The starting design is an antibody Fv that sits against a largely helical surface of pyridoxamine 5-phosphate oxidase from Vibrionaceae.

Target sequence, possibly a single domain: MSQNLALLPPDEKQMIELDKQASYAVWQVKNGVAERGILLQQAQAQTEDSMREHFEHCVEKYSKIMGL

Starting heavy (HC) and light (LC) chains: VH: EVQLVESGAEVKKPGASVKVSCKASGYTFTFGYIHWVRQAPGQRLEWMGWINPGFDRTKYSQKFQDRVTITRDTSASTAYMELSSLRSEDTAIYYCARAQIIYLFDSSGSIIFVTDYWGQGTLVTVSS VL: QSALTQPASVSGSPGQSITISCTGTSSNIGGSDDVSWFQQHPGKAPKLMLYDVSKRPSGVSSRFSGSKSGNTASLTISGLQAEDEADYYCSSSTSNGSYVFGGGTKLTVL

The predicted pose of the binder on its target:
Amino acid sequence: MSQNLALLPPDEKQMIELDKQASYAVWQVKNGVAERGILLQQAQAQTEDSMREHFEHCVEKYSKIMGL
Amino acid sequence: EVQLVESGAEVKKPGASVKVSCKASGYTFTFGYIHWVRQAPGQRLEWMGWINPGFDRTKYSQKFQDRVTITRDTSASTAYMELSSLRSEDTAIYYCARAQIIYLFDSSGSIIFVTDYWGQGTLVTVSS
Amino acid sequence: QSALTQPASVSGSPGQSITISCTGTSSNIGGSDDVSWFQQHPGKAPKLMLYDVSKRPSGVSSRFSGSKSGNTASLTISGLQAEDEADYYCSSSTSNGSYVFGGGTKLTVL
């Protein structure tokens, strides 16, 4: 499937972008490309509580999947 | 701890409608998708549609799009599937299933569904 | 929305390996790695065995493995055991955002 981000409502697109951002960040930490601290930094960079909570949820999800 | 509990079995006449509920617990309801999948006796699994409860966004199978409506009530953490104009061949077990969407950086795929929790199934019998 | 093609049945003896194929098109199996496998025992809901072609959820035995080449995905079960006797379904997302299951394969352990 390719439900491209360009075809989604702006709010849903934003949540998917955060999901992808979390996936990349966890991948970087798992593979030694970045320090674990980027996970907290990126969560704290979210200005809305709902976006930060979603990002944190996604980090937890990807940490389980990738074995971090 | 994740659970999907579906409503009880139903017996319907041809031409009626049925609405099956799927109450989710053990996770934040708006962070996952809910698929609806049916299975007639002795038959294959058949995808009917999904809902993203956080945005009330749906996608329907072309086979069912004229008869199925998938909805949700976020305050009750419950998804619903309503199938109208029932026929005898709609006799089946109707499952809801939670899917998390993932984007794996080391994968060439687009959206990956991790469809990890299923309801117990709801038998709908359509007979005259 | 055509079903993915699976063999109707396969069989094997305890301790052996078997492979179940799942063939689709470039719009589903061939176009993405969103391929899952489900095990279903009689009277039970399906259970996720593999996702993303080859990834195992927590608690699924390493005897279950998966691969994909072109439009065909494969589930391999090694060290076959009696409890592996079940129906197996593949699934894939499609390029338009829909989802599709295979026709199912009955595995018999002799």

Numbering is sequential along each chain, and residues without an HC or LC label are the target's. All structures and effects on binding are computed predictions, not measurements.

CDR-H3 runs along the helices, with HC Ile102 against Tyr62 and Ile65, HC Tyr103 against Ile16, Asp19 and Lys20, and HC Phe105 against Tyr24 and Trp27. Glu12 takes hydrogen bonds from HC Tyr33 and HC Asn52 and forms a salt bridge with HC Arg57, while both chains meet Met1. This design is the first baseline.

The first mutant, HC F55G with HC F105G, comes out behind in the prediction. It strips away the ring covering Asp11, Glu12 and Met15 and the ring lying against Tyr24 and Trp27, and the antibody can no longer be placed reliably. Lost packing and looser loops are plausible causes, though the two changes cannot be separated.

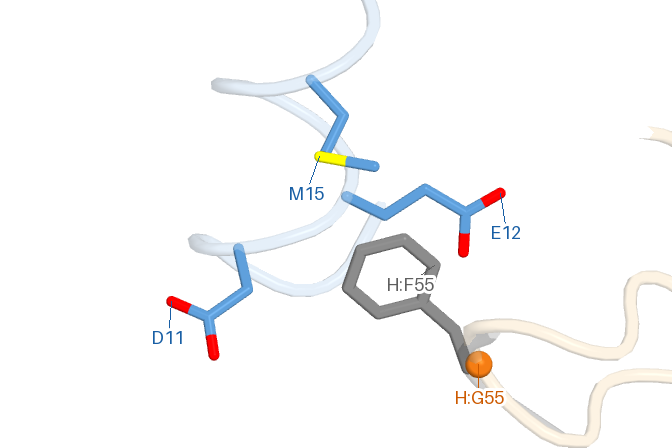
HC F55G beside Asp11, Glu12 and Met15, with the old side chain in gray, the new residue in orange and target residues in blue. Each close-up shows one of several predicted models, with close polar atoms joined by dashes; the text follows the consensus of the predictions, so the two can differ.

Pairing HC F105L with HC S110H is predicted to destabilize the complex. Leucine replaces the ring at Tyr24 and Trp27, and a bulky histidine replaces the serine that rests against Ser2. No dependable binding geometry emerges, so the contacts cannot show which change is responsible.

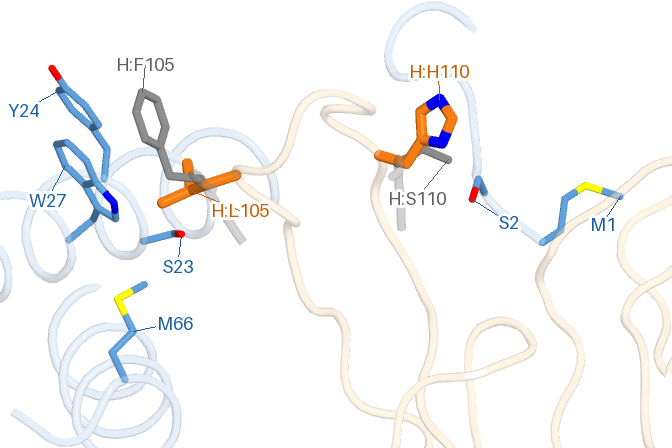
HC F105L and HC S110H, with Met1, Ser2, Tyr24 and Trp27 among the target residues shown.

HC I101L comes out about level with the baseline in the prediction and is not kept. The backbone hydrogen bond to Lys61 survives. Leucine reaches Ile16 and Asp19 while HC Tyr103 lets go of them, which suggests that packing is mostly redistributed, although HC Phe31 also gains contact with Glu53.

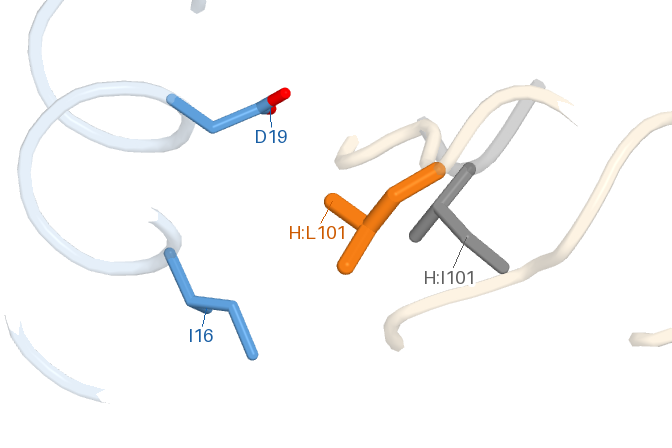
HC I101L beside Ile16 and Asp19.

A mutant carrying HC N52D and LC Y51H is expected to be a weaker binder. HC Asn52 donates a hydrogen bond to Glu12, whereas the framework residue LC Tyr51 only grazes Ile65. Aspartate would put a negative charge beside the glutamate, a likely penalty, but the mutant's placement is uncertain and neither change is tested alone.

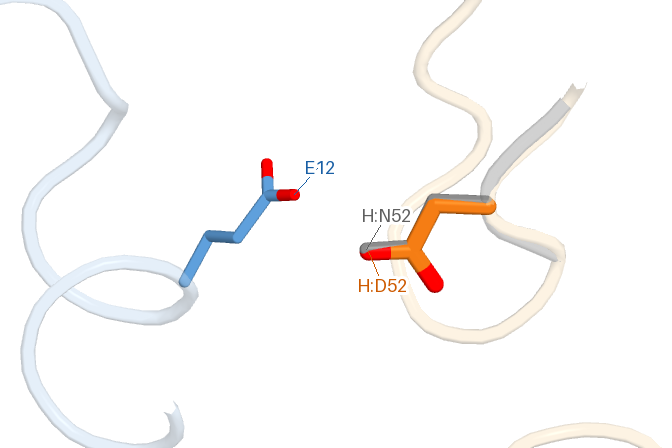
HC N52D near Glu12, overlaid on the baseline's pose.

HC F31H is predicted to stabilize the complex and becomes the baseline. Phenylalanine simply lies against His57; histidine keeps that contact and adds a hydrogen bond to it. A polar ring appears to suit this partner, even though HC Tyr33 loses its hydrogen bond to Glu12.

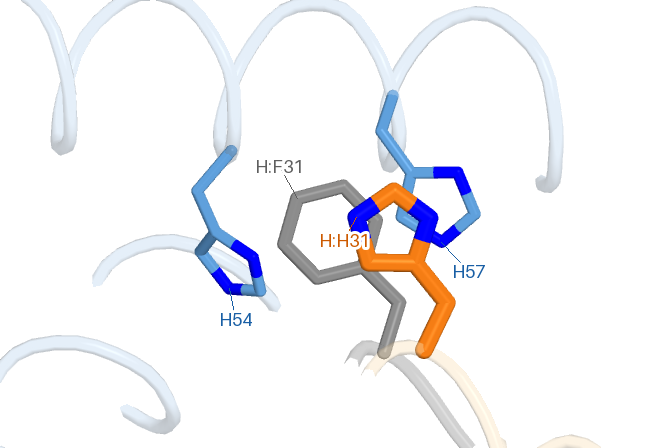
HC F31H with the target's His54 and His57.

With HC Y33M, the design falls far behind in the prediction. The tyrosine only brushes Gln3 and Glu12 in this baseline, yet methionine leaves the complex without a well-defined arrangement. Such light contacts do not explain so large a loss; the ring may help to organize the neighbouring loops.

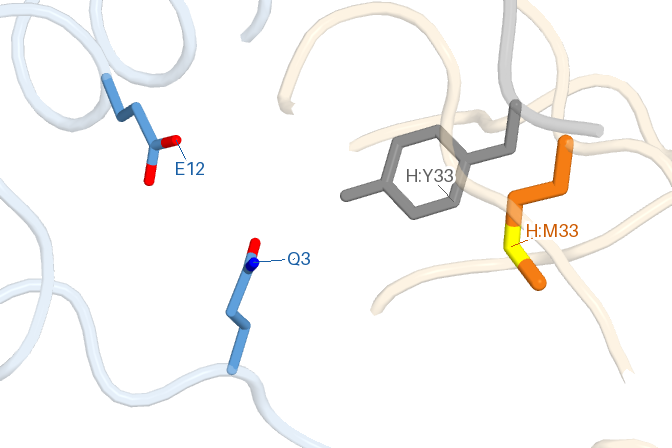
HC Y33M beside Gln3 and Glu12.

HC G54R comes out ahead in the prediction and is carried forward. Glycine makes no lasting contact, while arginine lies against Met15, and HC His31 gains a hydrogen bond to Glu53. The long hydrocarbon stem of arginine probably suits methionine, and its charge may complement the acidic surroundings, although no salt bridge appears.

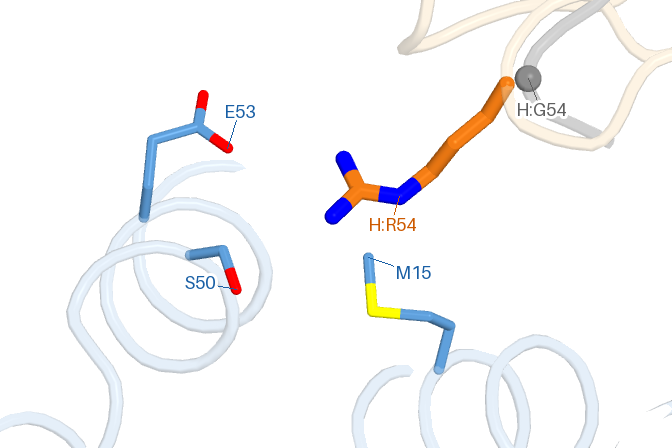
HC G54R with Met15, Ser50 and Glu53.

Combining HC Y33M with LC G97M is expected to give a much weaker binder. The original residues make only glancing contact, with Glu12 and Met1 respectively, and the mutant has no trustworthy placement. Given its earlier result, HC Y33M could account for the loss, leaving the effect of the LC change unknown.

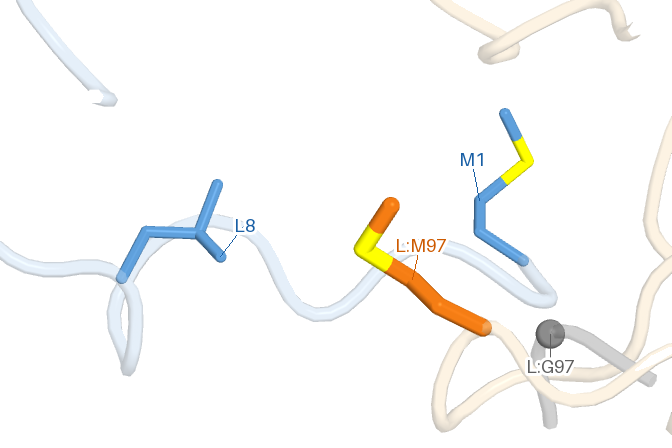
LC G97M near Met1 and Leu8.

Tried on the current baseline, HC I101L again leaves predicted binding essentially unchanged and is set aside. The hydrogen bond to Lys61 comes from the backbone, which either isomer supplies. Hydrogen bonds from HC Ile111 and LC Ser32 to the Met1 backbone disappear at no evident cost.

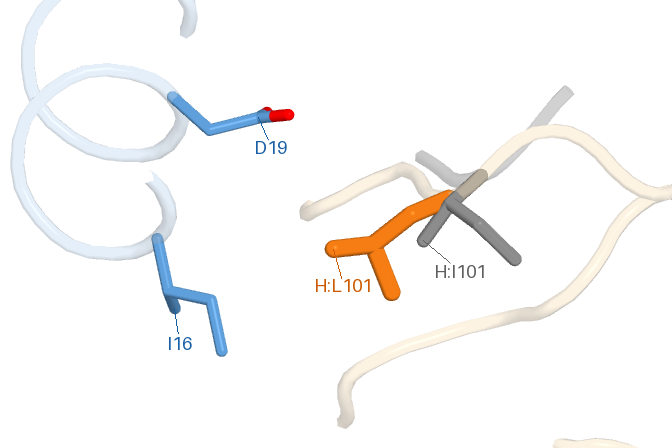
HC I101L shown with Ile16 and Asp19.

HC R57D together with HC Y103I is predicted to destabilize the complex severely. HC Arg57 touches Leu8 and pairs with Glu12, so aspartate would turn an attraction into a repulsion. The other change removes the ring lying along Ile16, Asp19 and Lys20. With no reliable structure, this mutant alone cannot divide the blame.

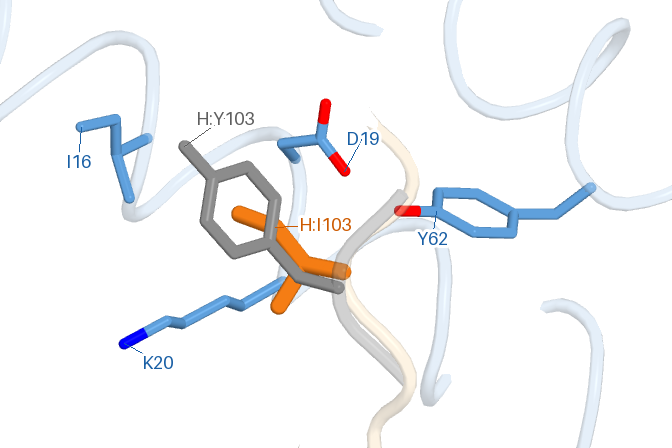
HC Y103I overlaid on the baseline's pose, with Ile16, Asp19, Lys20 and Tyr62.

The prediction puts HC R54L plus HC S110P behind the baseline. Leucine scarcely reaches Met15, against which arginine lies closely. The proline's backbone gains a hydrogen bond to Gln3, but the bond from HC His31 to Glu53 goes, as do those from HC Ile111 and LC Ser32 to Met1. Poorer coverage of Met15 may contribute, though neither change is isolated.

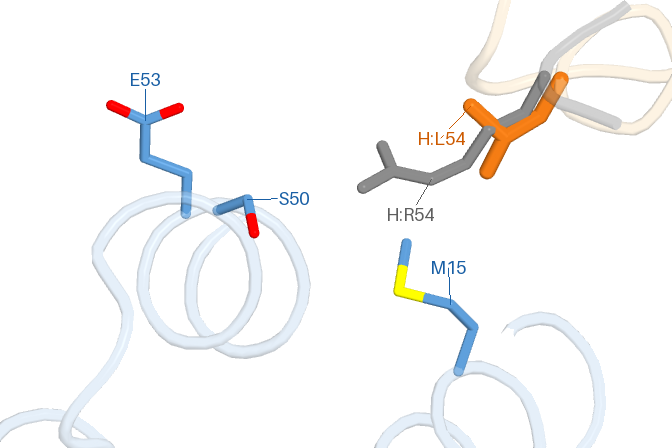
HC R54L with Met15, Ser50 and Glu53.

HC Y103I alone is expected to make a stronger binder and joins the baseline. Isoleucine gives up Ile16 but retains contact with Asp19 and Lys20 and the backbone hydrogen bonds to Ser23 and Tyr62. Elsewhere HC Tyr33 gains contact with Met1, while links to Glu53, Leu8 and the Met1 backbone lapse, so the contacts do not clearly explain the gain. The result does implicate HC R57D in the earlier pair's large loss.

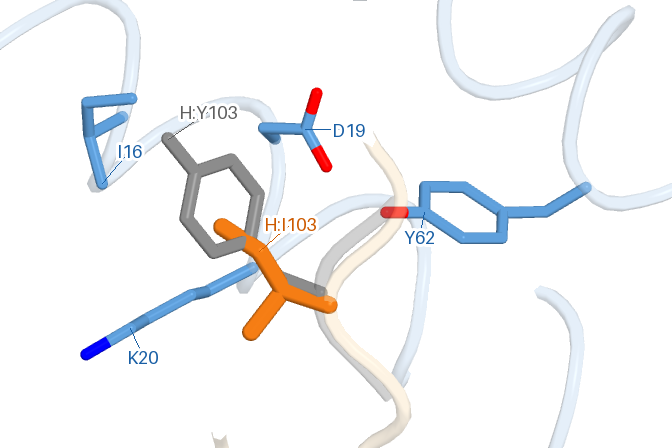
HC Y103I among Ile16, Asp19, Lys20 and Tyr62.

HC F105V with HC F113L comes out ahead in the prediction, and both changes are kept. Valine still meets Tyr24 and Trp27, though a backbone hydrogen bond to Ser23 is lost, and leucine still meets Met1. New packing joins HC Gln100 to Lys61, HC Ile101 to Ile16 and HC Ile111 to Leu5. Smaller side chains may let the loop settle closer, but the credit belongs to the pair.

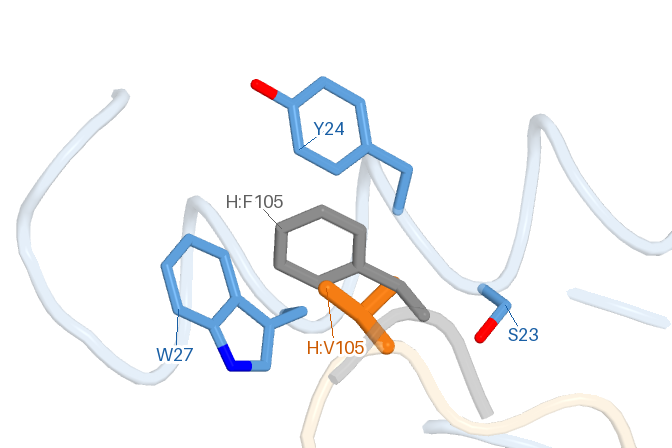
HC F105V beside Ser23, Tyr24 and Trp27.

HC Q100D is predicted to destabilize the complex. Glutamine lies along Lys61, whereas aspartate hardly reaches it, and HC Ile111 loses contact with Met1. The opposite charges form no salt bridge, suggesting that reach matters more here than charge.

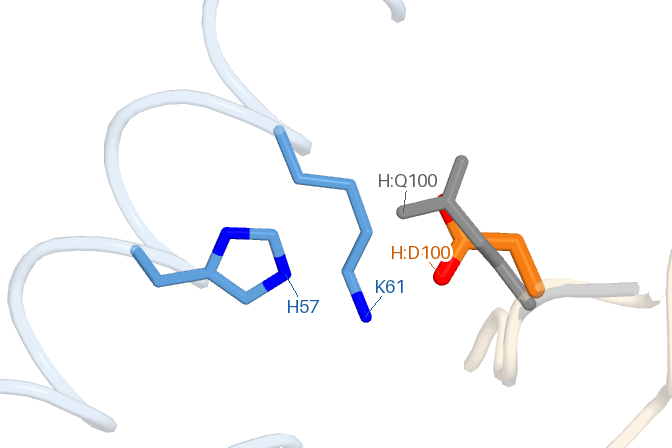
HC Q100D near His57 and Lys61.

A weaker binder is expected from LC S95D. Serine has no consistent partner, and aspartate only skims Ser2, while HC Arg57 gains contact with Pro9 and LC Ser93 with Met1. These contacts do not explain the loss; an unpaired charge at the interface's edge is one possibility.

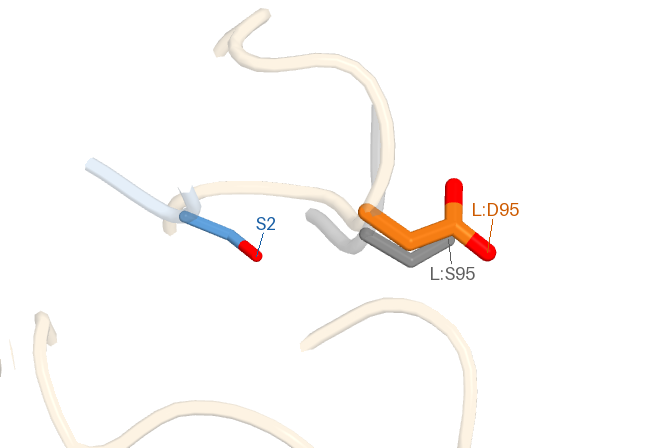
LC S95D beside Ser2.

The best design carries HC F31H, G54R, Y103I, F105V and F113L, with the LC unchanged. It comes out far ahead of the starting design in the prediction, and its interface is modelled with confidence.

Final sequence: VH: EVQLVESGAEVKKPGASVKVSCKASGYTFTHGYIHWVRQAPGQRLEWMGWINPRFDRTKYSQKFQDRVTITRDTSASTAYMELSSLRSEDTAIYYCARAQIIILVDSSGSIILVTDYWGQGTLVTVSS VL: QSALTQPASVSGSPGQSITISCTGTSSNIGGSDDVSWFQQHPGKAPKLMLYDVSKRPSGVSSRFSGSKSGNTASLTISGLQAEDEADYYCSSSTSNGSYVFGGGTKLTVL

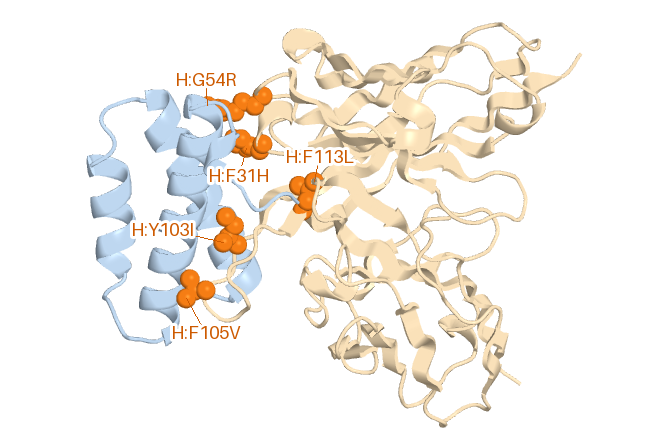
The whole final complex, with the target in pale blue, the binder in pale orange and side chains that differ from the start as orange spheres.

The predictions favor a binder that surrounds Glu12 with hydrogen-bond donors and positive charge, supplied by HC Tyr33, HC Asn52 and HC Arg57. Nearby, they favor covering Met15 with the ring of HC Phe55 and the long side chain of HC Arg54. His57 is best met by a ring that can hydrogen-bond, HC His31, and Lys61 by a side chain with the reach of HC Gln100.

Along CDR-H3, the preferred design uses branched aliphatic residues: isoleucines at HC 101 to 103, with backbone hydrogen bonds to Lys61, Ser23 and Tyr62, and HC Val105 against Tyr24 and Trp27. Leucine serves about equally at HC 101. Met1 is held by the nonpolar HC Ile111 and HC Leu113, while LC Asp34, LC Ser93 and LC Tyr99 hydrogen-bond to its backbone.

The predictions argue against methionine at HC 33 and aspartate at HC 100 or LC 95. On the less direct evidence of paired changes, they also disfavor acidic residues facing Glu12 and glycine in place of the packing side chains at HC 55 and HC 105.